The starting design was a 126-residue nanobody, set against the beta subunit of an aromatic-ring-hydroxylating dioxygenase from Alphaproteobacteria.

Target: MTQKITLEEAAALLWQEADLLDHREYDAWLNLWSDDGIYVVPIEKGVEDFANRLNYAYDDGEMRRMRVARLKSSYSMSAIAAADTIRTVSRFVVTGERSNEIDIRAAQILVEYRRDKTRPIAANVDVTVRRTENGLKLVKKVIWLAHSEEAVSGVGYLL

Starting design: QVQLVESGGGLVQAGGSLRLSCAASGRTNSTDAMGWFRQAQGKEREFVATIKWIGGSTYYTNSVKGRFTISRDDATNTVYLQMNSLKPEDTAIYYCAAKMFFLNGKYDDPDDYNYWGQGTQVTVSS

Here is the predicted structure of the unmutated complex.
């Protein structure tokens, strides 16, 4: 019997994800994903035809692993190049349900600190969570950056 | 995930021209830049030229500036390198490479490119 996923359970997963990313626990972050999960950072606002549009990220599992590998290498080479991040995820709204999946919308506010400067990175996120035999997994995360169509530079961390 | 196939290499007299093509297929819609590197016998792979997907900015190594032109065709996901006024020192295997967004690195460093073609030989005789 598959139990419906509650909003509280999905929110807890997203808070766990935020905690892992802000503490650079990248291998544990990879474990939050289903094998078929898709990580997306669109450029064009409001357009969900990701396969046919340019994106800052449109990653399957292989690409997520490659990004993690590069983050681990970059961090070990220079602490000055690495940014510290602190993010909050809030304002959860259920946008869809299926027997073993829930779709939610949330706000993500991230503060980047690097070389005595802070930069806020704001996004609306669309997330799909699936109940599996191994617990709750991320199936889709779409990070709609507030200013995605403007020049975006220096983002070398996971959103 | 991304496959790159070069074509257009060959033998040419000094002062001549060649046009290289690189067709990209697969998951190409997060490509930050595509470019060309070359490797002469006994030497390390070196940067030649790259083009960014957003804005179309181009970058060239100094020894090819004014002689080589990089361009792209978005409809076919193909990048071109027009090589004019070829010199014997341009002889090398030319590799197409692709760099994905939101990864660290530089546009002129081969270690920062994620996908590579098999290479195409360019030989410039005197």
């Amino acid at each position: 019997m598959t139990q419906k996923i509650t909003l509280e359970e999905a929110a807890a997963l997203l808070w766990q994800e935020a905690d892992l990313l802000d503490h650079r626990e990248y291998d544990a972050w990879l474990n939050l994903w289903s094998d078929d999960g898709i990580y997306v950072v669109p450029i064009e606002k409001g357009v969900e035809d990701f396969a046919n549009r340019l994106n800052y990220a449109y990653d399957d599992g292989e690409m997520r692993r490659m990004r993690v590998a590069r983050l681990k290498s970059s961090y070990s080479m220079s602490a000055i190049a690495a940014a510290d991040t602190i993010r909050t995820v809030s304002r959860f709204v259920v946008t869809g349900e299926r027997s073993n999946e829930i779709d939610i919308r949330a706000a993500q506010i991230l503060v980047e600190y690097r070389r005595d400067k802070t930069r806020p990175i704001a996004a609306n996120v669309d997330v799909t969570v699936r109940r599996t035999e191994n617990g709750l997994k991320l199936v889709k995360k779409v990070i709609w950056l507030a200013h995605s169509e403007e020049a975006v530079s220096g983002v070398g961390y996971l959103l | 995930q991304v496959q790159l196939v070069e074509s257009g290499g060959g033998l040419v007299q000094a002062g001549g021209s060649l046009r290289l093509s690189c067709a990209a297929s697969g998951r190409t819609n997060s490509t930050d830049a595509m470019g060309w590197f070359r490797q002469a016998q006994g030497k390390e792979r070196e940067f030649v030229a790259t083009i960014k997907w957003i804005g179309g900015s181009t970058y060239y190594t100094n020894s090819v500036k004014g002689r080589f032109t990089i361009s792209r065709d978005d409809a076919t996901n193909t990048v071109y390198l027009q090589m004019n006024s070829l010199k014997p020192e341009d002889t090398a295997i030319y590799y197409c490479a692709a760099k994905m967004f939101f990864l660290n690195g530089k546009y002129d460093d081969p270690d920062d490119y994620n996908y590579w073609g098999q290479g195409t030989q360019v030989t410039v005789s005197s």

Numbering is sequential along each chain, with no antibody scheme. All structures and outcomes here are computed predictions that no experiment has verified.

The binder's CDR1 lay along the target's Phe50 to Asp60 stretch, with Asn29 hydrogen bonding to backbone and Arg27 forming a salt bridge to target Asp60. CDR2 touched target Leu54. CDR3 rested Phe101 and Phe102 on a hydrophobic patch around target Tyr56, and also met the target helix carrying Met63, Met66, Arg67 and Arg70.

## Variant 1

With Thr31Lys, Phe101Val, Asn104Gly and Asp112Thr, the binder was predicted to perform far worse than the start. No reliable pose emerged. Valine probably could not match Phe101's reach to target Leu54 and Tyr56, and threonine lacks the charge that paired Asp112 with target Arg70. Thr31 and Asn104 had only grazed the target.

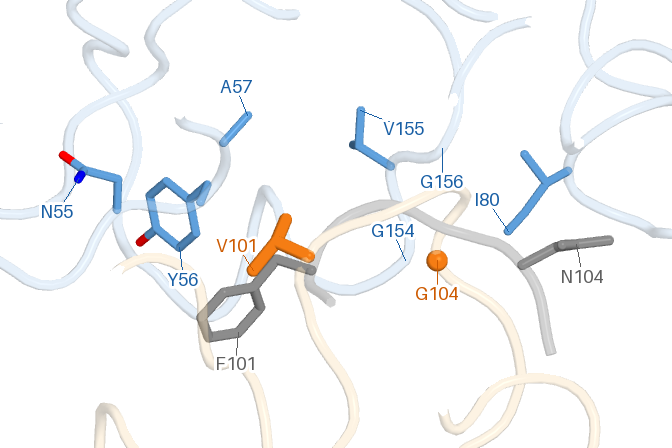
Phe101Val and Asn104Gly near target Tyr56 and Val155, with old side chains gray, new ones orange and target residues blue. In every panel, a dashed line is a polar contact in that particular model; only those that persist from model to model count as bonds in the text.

## Variant 2

Leu103Trp, Gly105Asp, Asp112Glu and Asn114Ile together enhanced predicted affinity, and all four passed into the current lead. Trp103 kept leucine's contacts with target Arg67 and Arg70, where a broad aromatic ring plausibly suits the arginines. Ile114 extended its position's reach from target Met66 to Met63. Asp105 barely met target Gly154, and Glu112 lost the salt bridge to target Arg70. The gain belonged to the set as a whole.

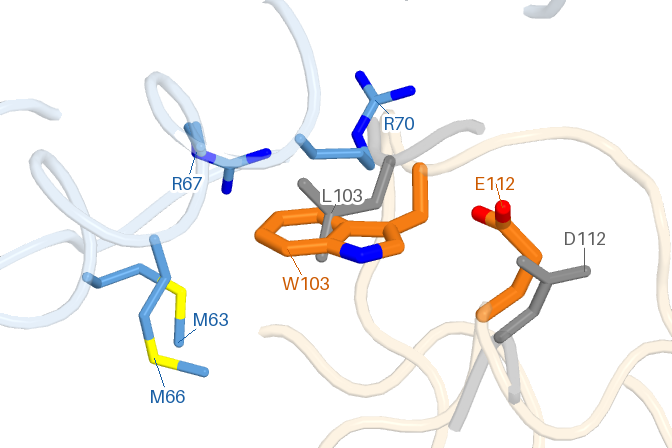
Leu103Trp and Asp112Glu beside target Met66, Arg67 and Arg70.

## Variant 3

In the presence of Asn29Phe and Trp103Leu, modelled binding appeared greatly diminished. The binder found no dependable placement. Phenylalanine cannot reproduce Asn29's hydrogen bonds to the backbone of target Phe50 and Ala51, and leucine offers the target's arginines less surface. Either could have contributed.

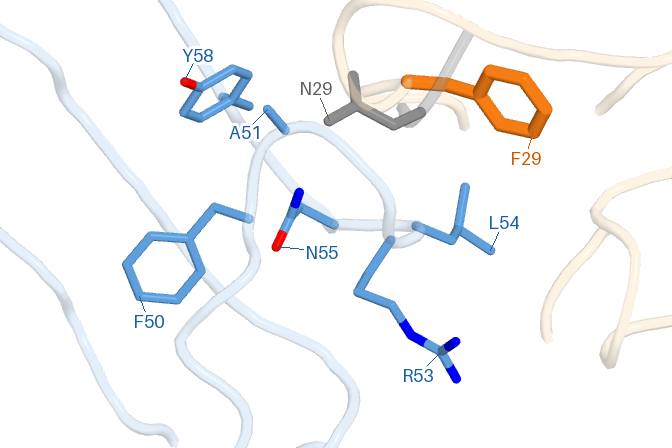
Asn29Phe among target Phe50, Ala51, Asn55 and Tyr58.

## Variant 4

For the binder carrying Trp53Leu and Ile114Asp, predicted association was disfavored relative to the current lead. Position 53 brushed target Leu54 before and after. Asp114 gained a salt bridge to target Arg70 but left target Met63 and Met66, suggesting that the charge pair did not repay the lost hydrophobic contact.

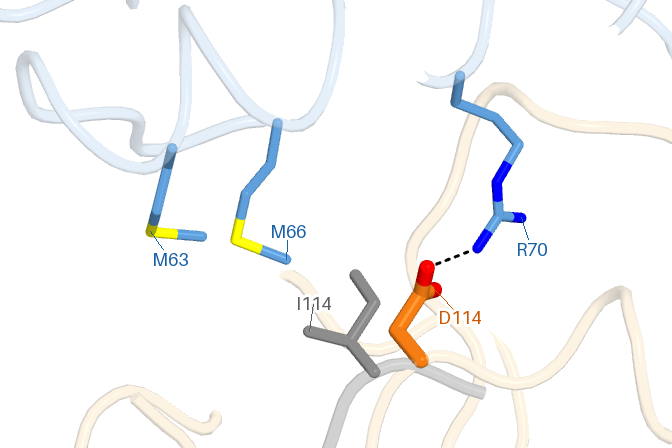
Ile114Asp with target Met63, Met66 and Arg70.

## Variant 5

Given Asn29Phe, Asp105Gly, Asp111Gly and Ile114Leu, the model left the current lead as the better binder. Phe29 held a main-chain hydrogen bond to target Asn55 but lost the contacts with target Phe50, Ala51 and Tyr58, the likeliest cost. Leu114 preserved the methionine contacts, and positions 105 and 111 had little contact either way.

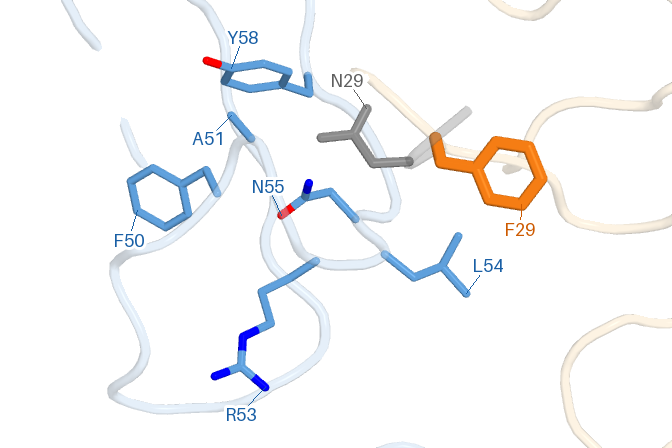
Asn29Phe beside target Phe50, Ala51 and Tyr58.

## Variant 6

With Arg27Thr and Phe102Tyr, the binder was predicted to hold the target more loosely. Thr27 still touched target Tyr58 but lost both the hydrogen bond to its backbone and the salt bridge to target Asp60. Tyr102 left target Val41, Tyr56, Val152 and Val155 for Arg70, perhaps because its hydroxyl suited that greasy patch poorly. Binder Trp103 partly filled the vacancy.

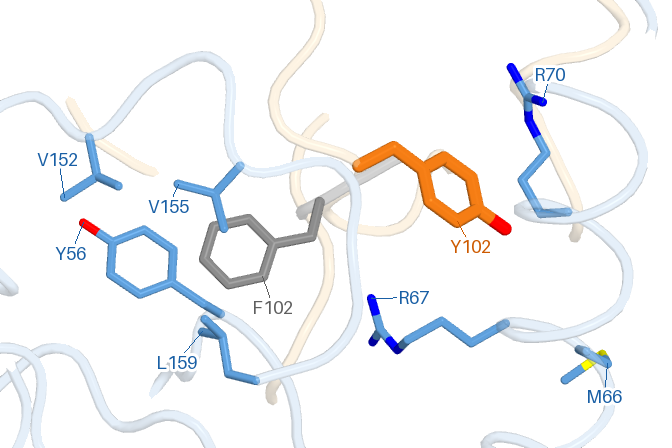
Phe102Tyr with target Tyr56, Arg70, Val152 and Val155.

## Variant 7

The Ser30Thr and Phe101Tyr variant performed worse than the current lead in the model. Tyr101 kept phenylalanine's contacts, including target Ile43, Leu54 and Tyr56. Thr30 sat more firmly on target Asn55, Ala57 and Tyr58, while binder Asn29 slipped off that tyrosine. These contacts do not clearly explain the decline.

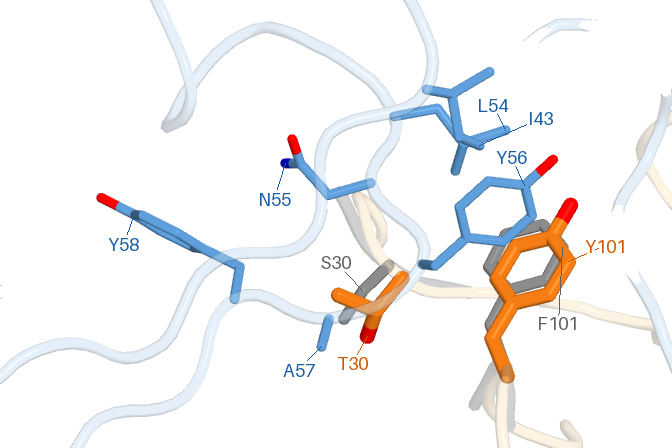
Phe101Tyr and Ser30Thr near target Ile43, Leu54, Tyr56 and Tyr58.

## Variant 8

Asn29Ser and Asp105Glu reduced predicted affinity, even though Glu105 reached target Ser153 and hydrogen bonded to the backbone of target Gly154. Ser29, like phenylalanine earlier, retained only the main-chain bond to target Asn55. Asparagine's amide seemed to have the right length and polarity to reach target Phe50 and Ala51.

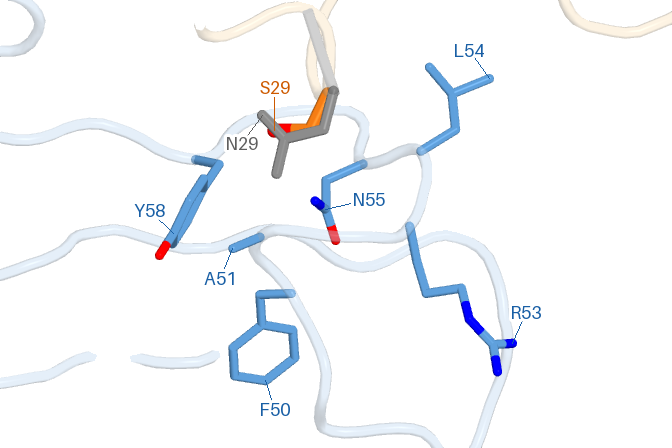
Asn29Ser among target Phe50, Ala51 and Asn55.

## Variant 9

With Trp53Leu, Trp103Leu, Glu112Asp and Ile114Asp, modelled binding appeared diminished. Leu53 lost steady contact, and Leu103 traded target Arg67 for Leu71. Asp112 made a backbone hydrogen bond to target Arg70, and Asp114 again abandoned the methionines for that arginine. Polar gains there apparently could not offset the lost packing.

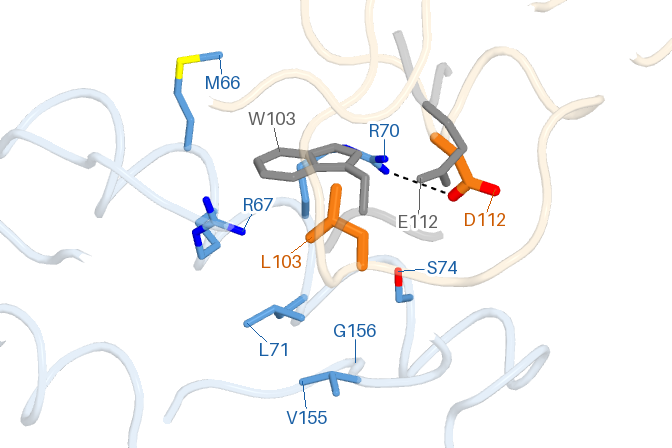
Trp103Leu and Glu112Asp near target Arg67, Arg70 and Leu71.

## Variant 10

For the binder carrying Phe101Leu and Phe102Leu, computed association was strongly disfavored. No convincing pose remained. The phenylalanines had covered target Val41, Ile43, Leu54, Tyr56, Val152 and Val155. Leucine is also hydrophobic, so ring size and shape probably mattered at one or both positions.

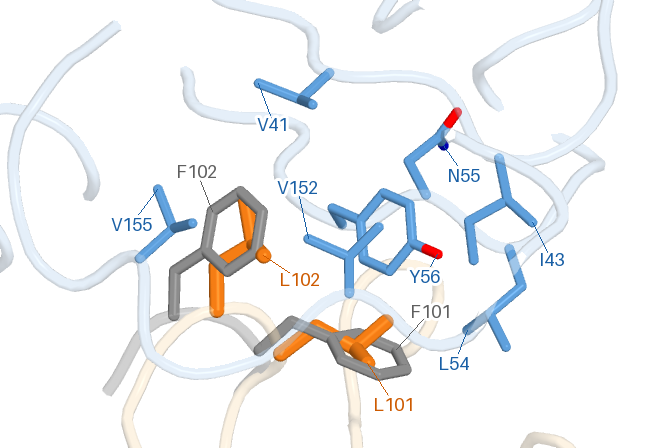
Phe101Leu and Phe102Leu by target Val41, Ile43, Tyr56 and Val155.

## Variant 11

Adding Asp109His and Tyr113Phe gave a design predicted to outperform the current lead, and both were carried forward. Neither CDR3 position touched the target steadily before or after. Elsewhere, binder Met100 met target Met63, Asn29 bonded to target Arg53's backbone, and Asp111's backbone bonded to target Arg70. Those contacts had also appeared in weaker variants, so the cause, possibly a change in loop shape, remained unclear.

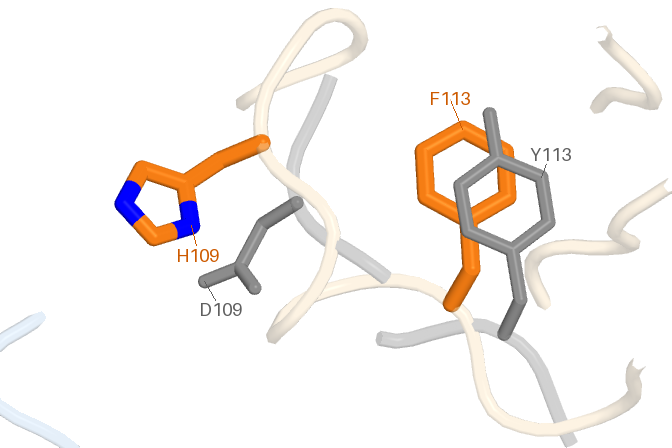
Asp109His and Tyr113Phe, with no target residue close enough to draw.

## Variant 12

With Ile54Val, Met100Leu, Asn104Thr and Tyr115Met, the binder was expected to bind far more loosely. The shorter Val54 only skimmed target Leu54, and Thr104 swapped a hydrogen bond to target Ser78 for contact with Ile80. Leu100 stayed on target Met63, and Met115 settled on target Met66. Binder Arg27, Asn29 and Asp105 also lost bonds to target backbone, suggesting a widely disturbed fit.

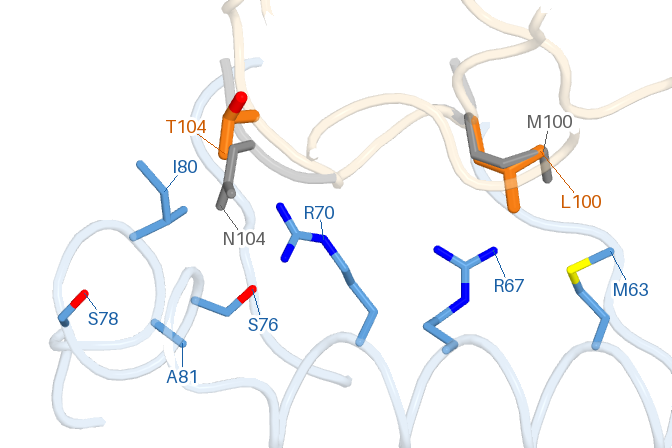
Asn104Thr and Met100Leu with target Met63, Ser78 and Ile80.

## Variant 13

The Trp53Ile and Ile54Leu variant performed better than the current lead in the model and replaced it. Trp53 had hardly touched target Leu54, whereas Ile53 rested against it, and the binder's new Leu54 maintained its own contact there. Branched aliphatic side chains may nest well against that leucine, although the earlier Trp53Leu had not improved the contact.

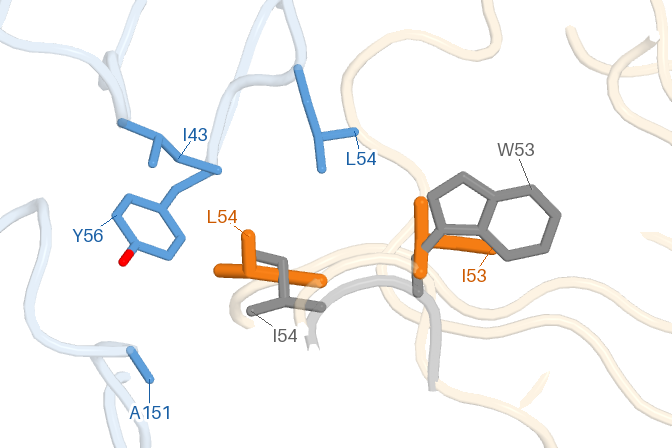
Trp53Ile and Ile54Leu near target Ile43, Leu54 and Tyr56.

## Variant 14

Arg27Phe, Ser30Arg, Phe102Trp and Tyr115Pro lowered predicted affinity. The pose shifted. Phe27 lost arginine's hold on target Tyr58 and Asp60, Arg30 moved from target Ala57 to Tyr58 and Met63, and Pro115 left target Met66. Trp102, perhaps too bulky, gave up the target's valines for Ile43 and Leu54 while keeping Tyr56.

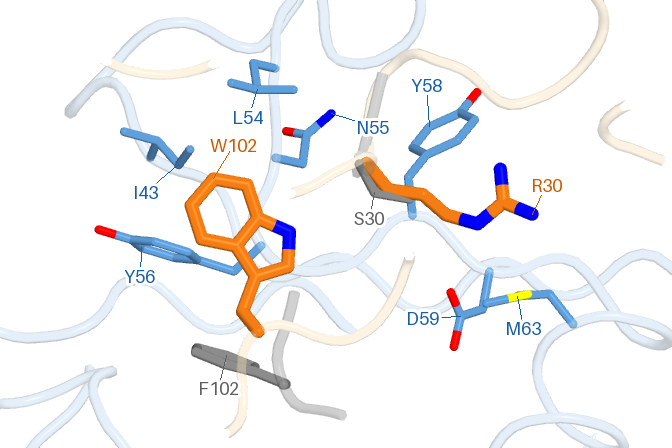
Phe102Trp and Ser30Arg with target Ile43, Leu54, Tyr56 and Tyr58.

## Variant 15

In the presence of Trp103Leu and Asp105Gly, computed binding appeared weaker. Trp103 had by now spanned target Met66, Arg67 and Arg70, but leucine reached only Arg70. Glycine lost Asp105's hydrogen bond to target Gly154's backbone. New contacts from binder Phe102 to target Leu159 and from Glu112 to target Tyr75 apparently did not compensate.

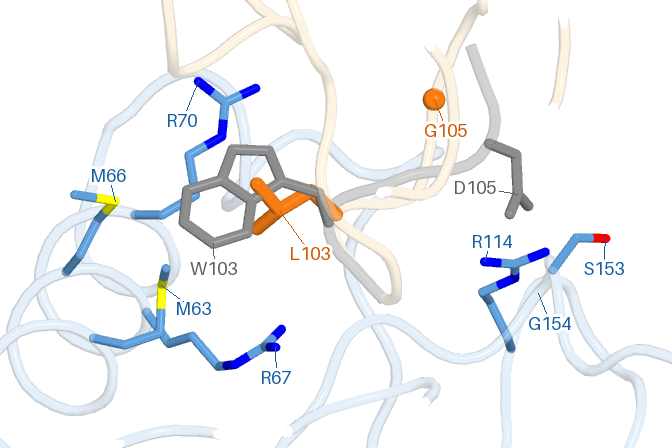
Trp103Leu and Asp105Gly near target Met66, Arg67, Arg70 and Gly154.

## What the target wants

Variant 13 was the best design, predicted to bind far better than the start and with a confidently modelled interface. It carried Trp53Ile, Ile54Leu, Leu103Trp, Gly105Asp, Asp109His, Asp112Glu, Tyr113Phe and Asn114Ile.

Final design: QVQLVESGGGLVQAGGSLRLSCAASGRTNSTDAMGWFRQAQGKEREFVATIKILGGSTYYTNSVKGRFTISRDDATNTVYLQMNSLKPEDTAIYYCAAKMFFWNDKYDHPDEFIYWGQGTQVTVSS

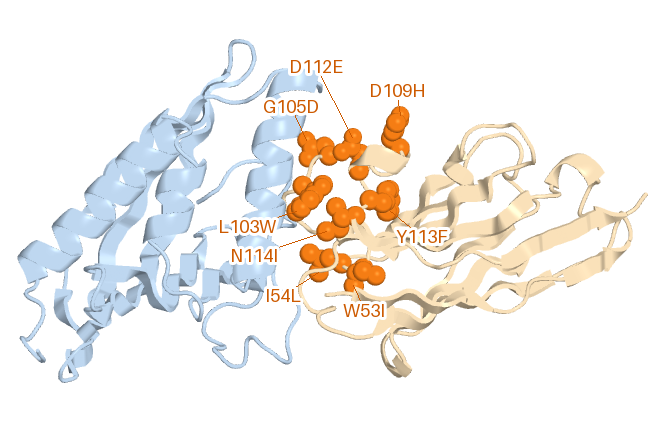
The final complex, with the target pale blue, the binder pale orange and side chains that differ from the start as orange spheres.

Every variant changed several residues, so single-position preferences are inferences. The predictions favored phenylalanines at binder positions 101 and 102 over the hydrophobic patch around target Tyr56, and tryptophan at 103 across target Met66, Arg67 and Arg70. In CDR1, they favored Arg27 for target Asp60 and Tyr58, and Asn29 for the backbone of target Phe50 and Ala51. Ile53 and Leu54 in CDR2 suited target Leu54. In the final model, binder Asp105 bonded to target Gly154's backbone and Glu112 formed a salt bridge with target Arg70.

The predictions disfavored variants that replaced Arg27 or Asn29, shrank the aromatics at 101 to 103, or put tyrosine at 101 or 102 or tryptophan at 102. They also favored keeping position 114 hydrophobic over placing an aspartate there, even one that gained a salt bridge.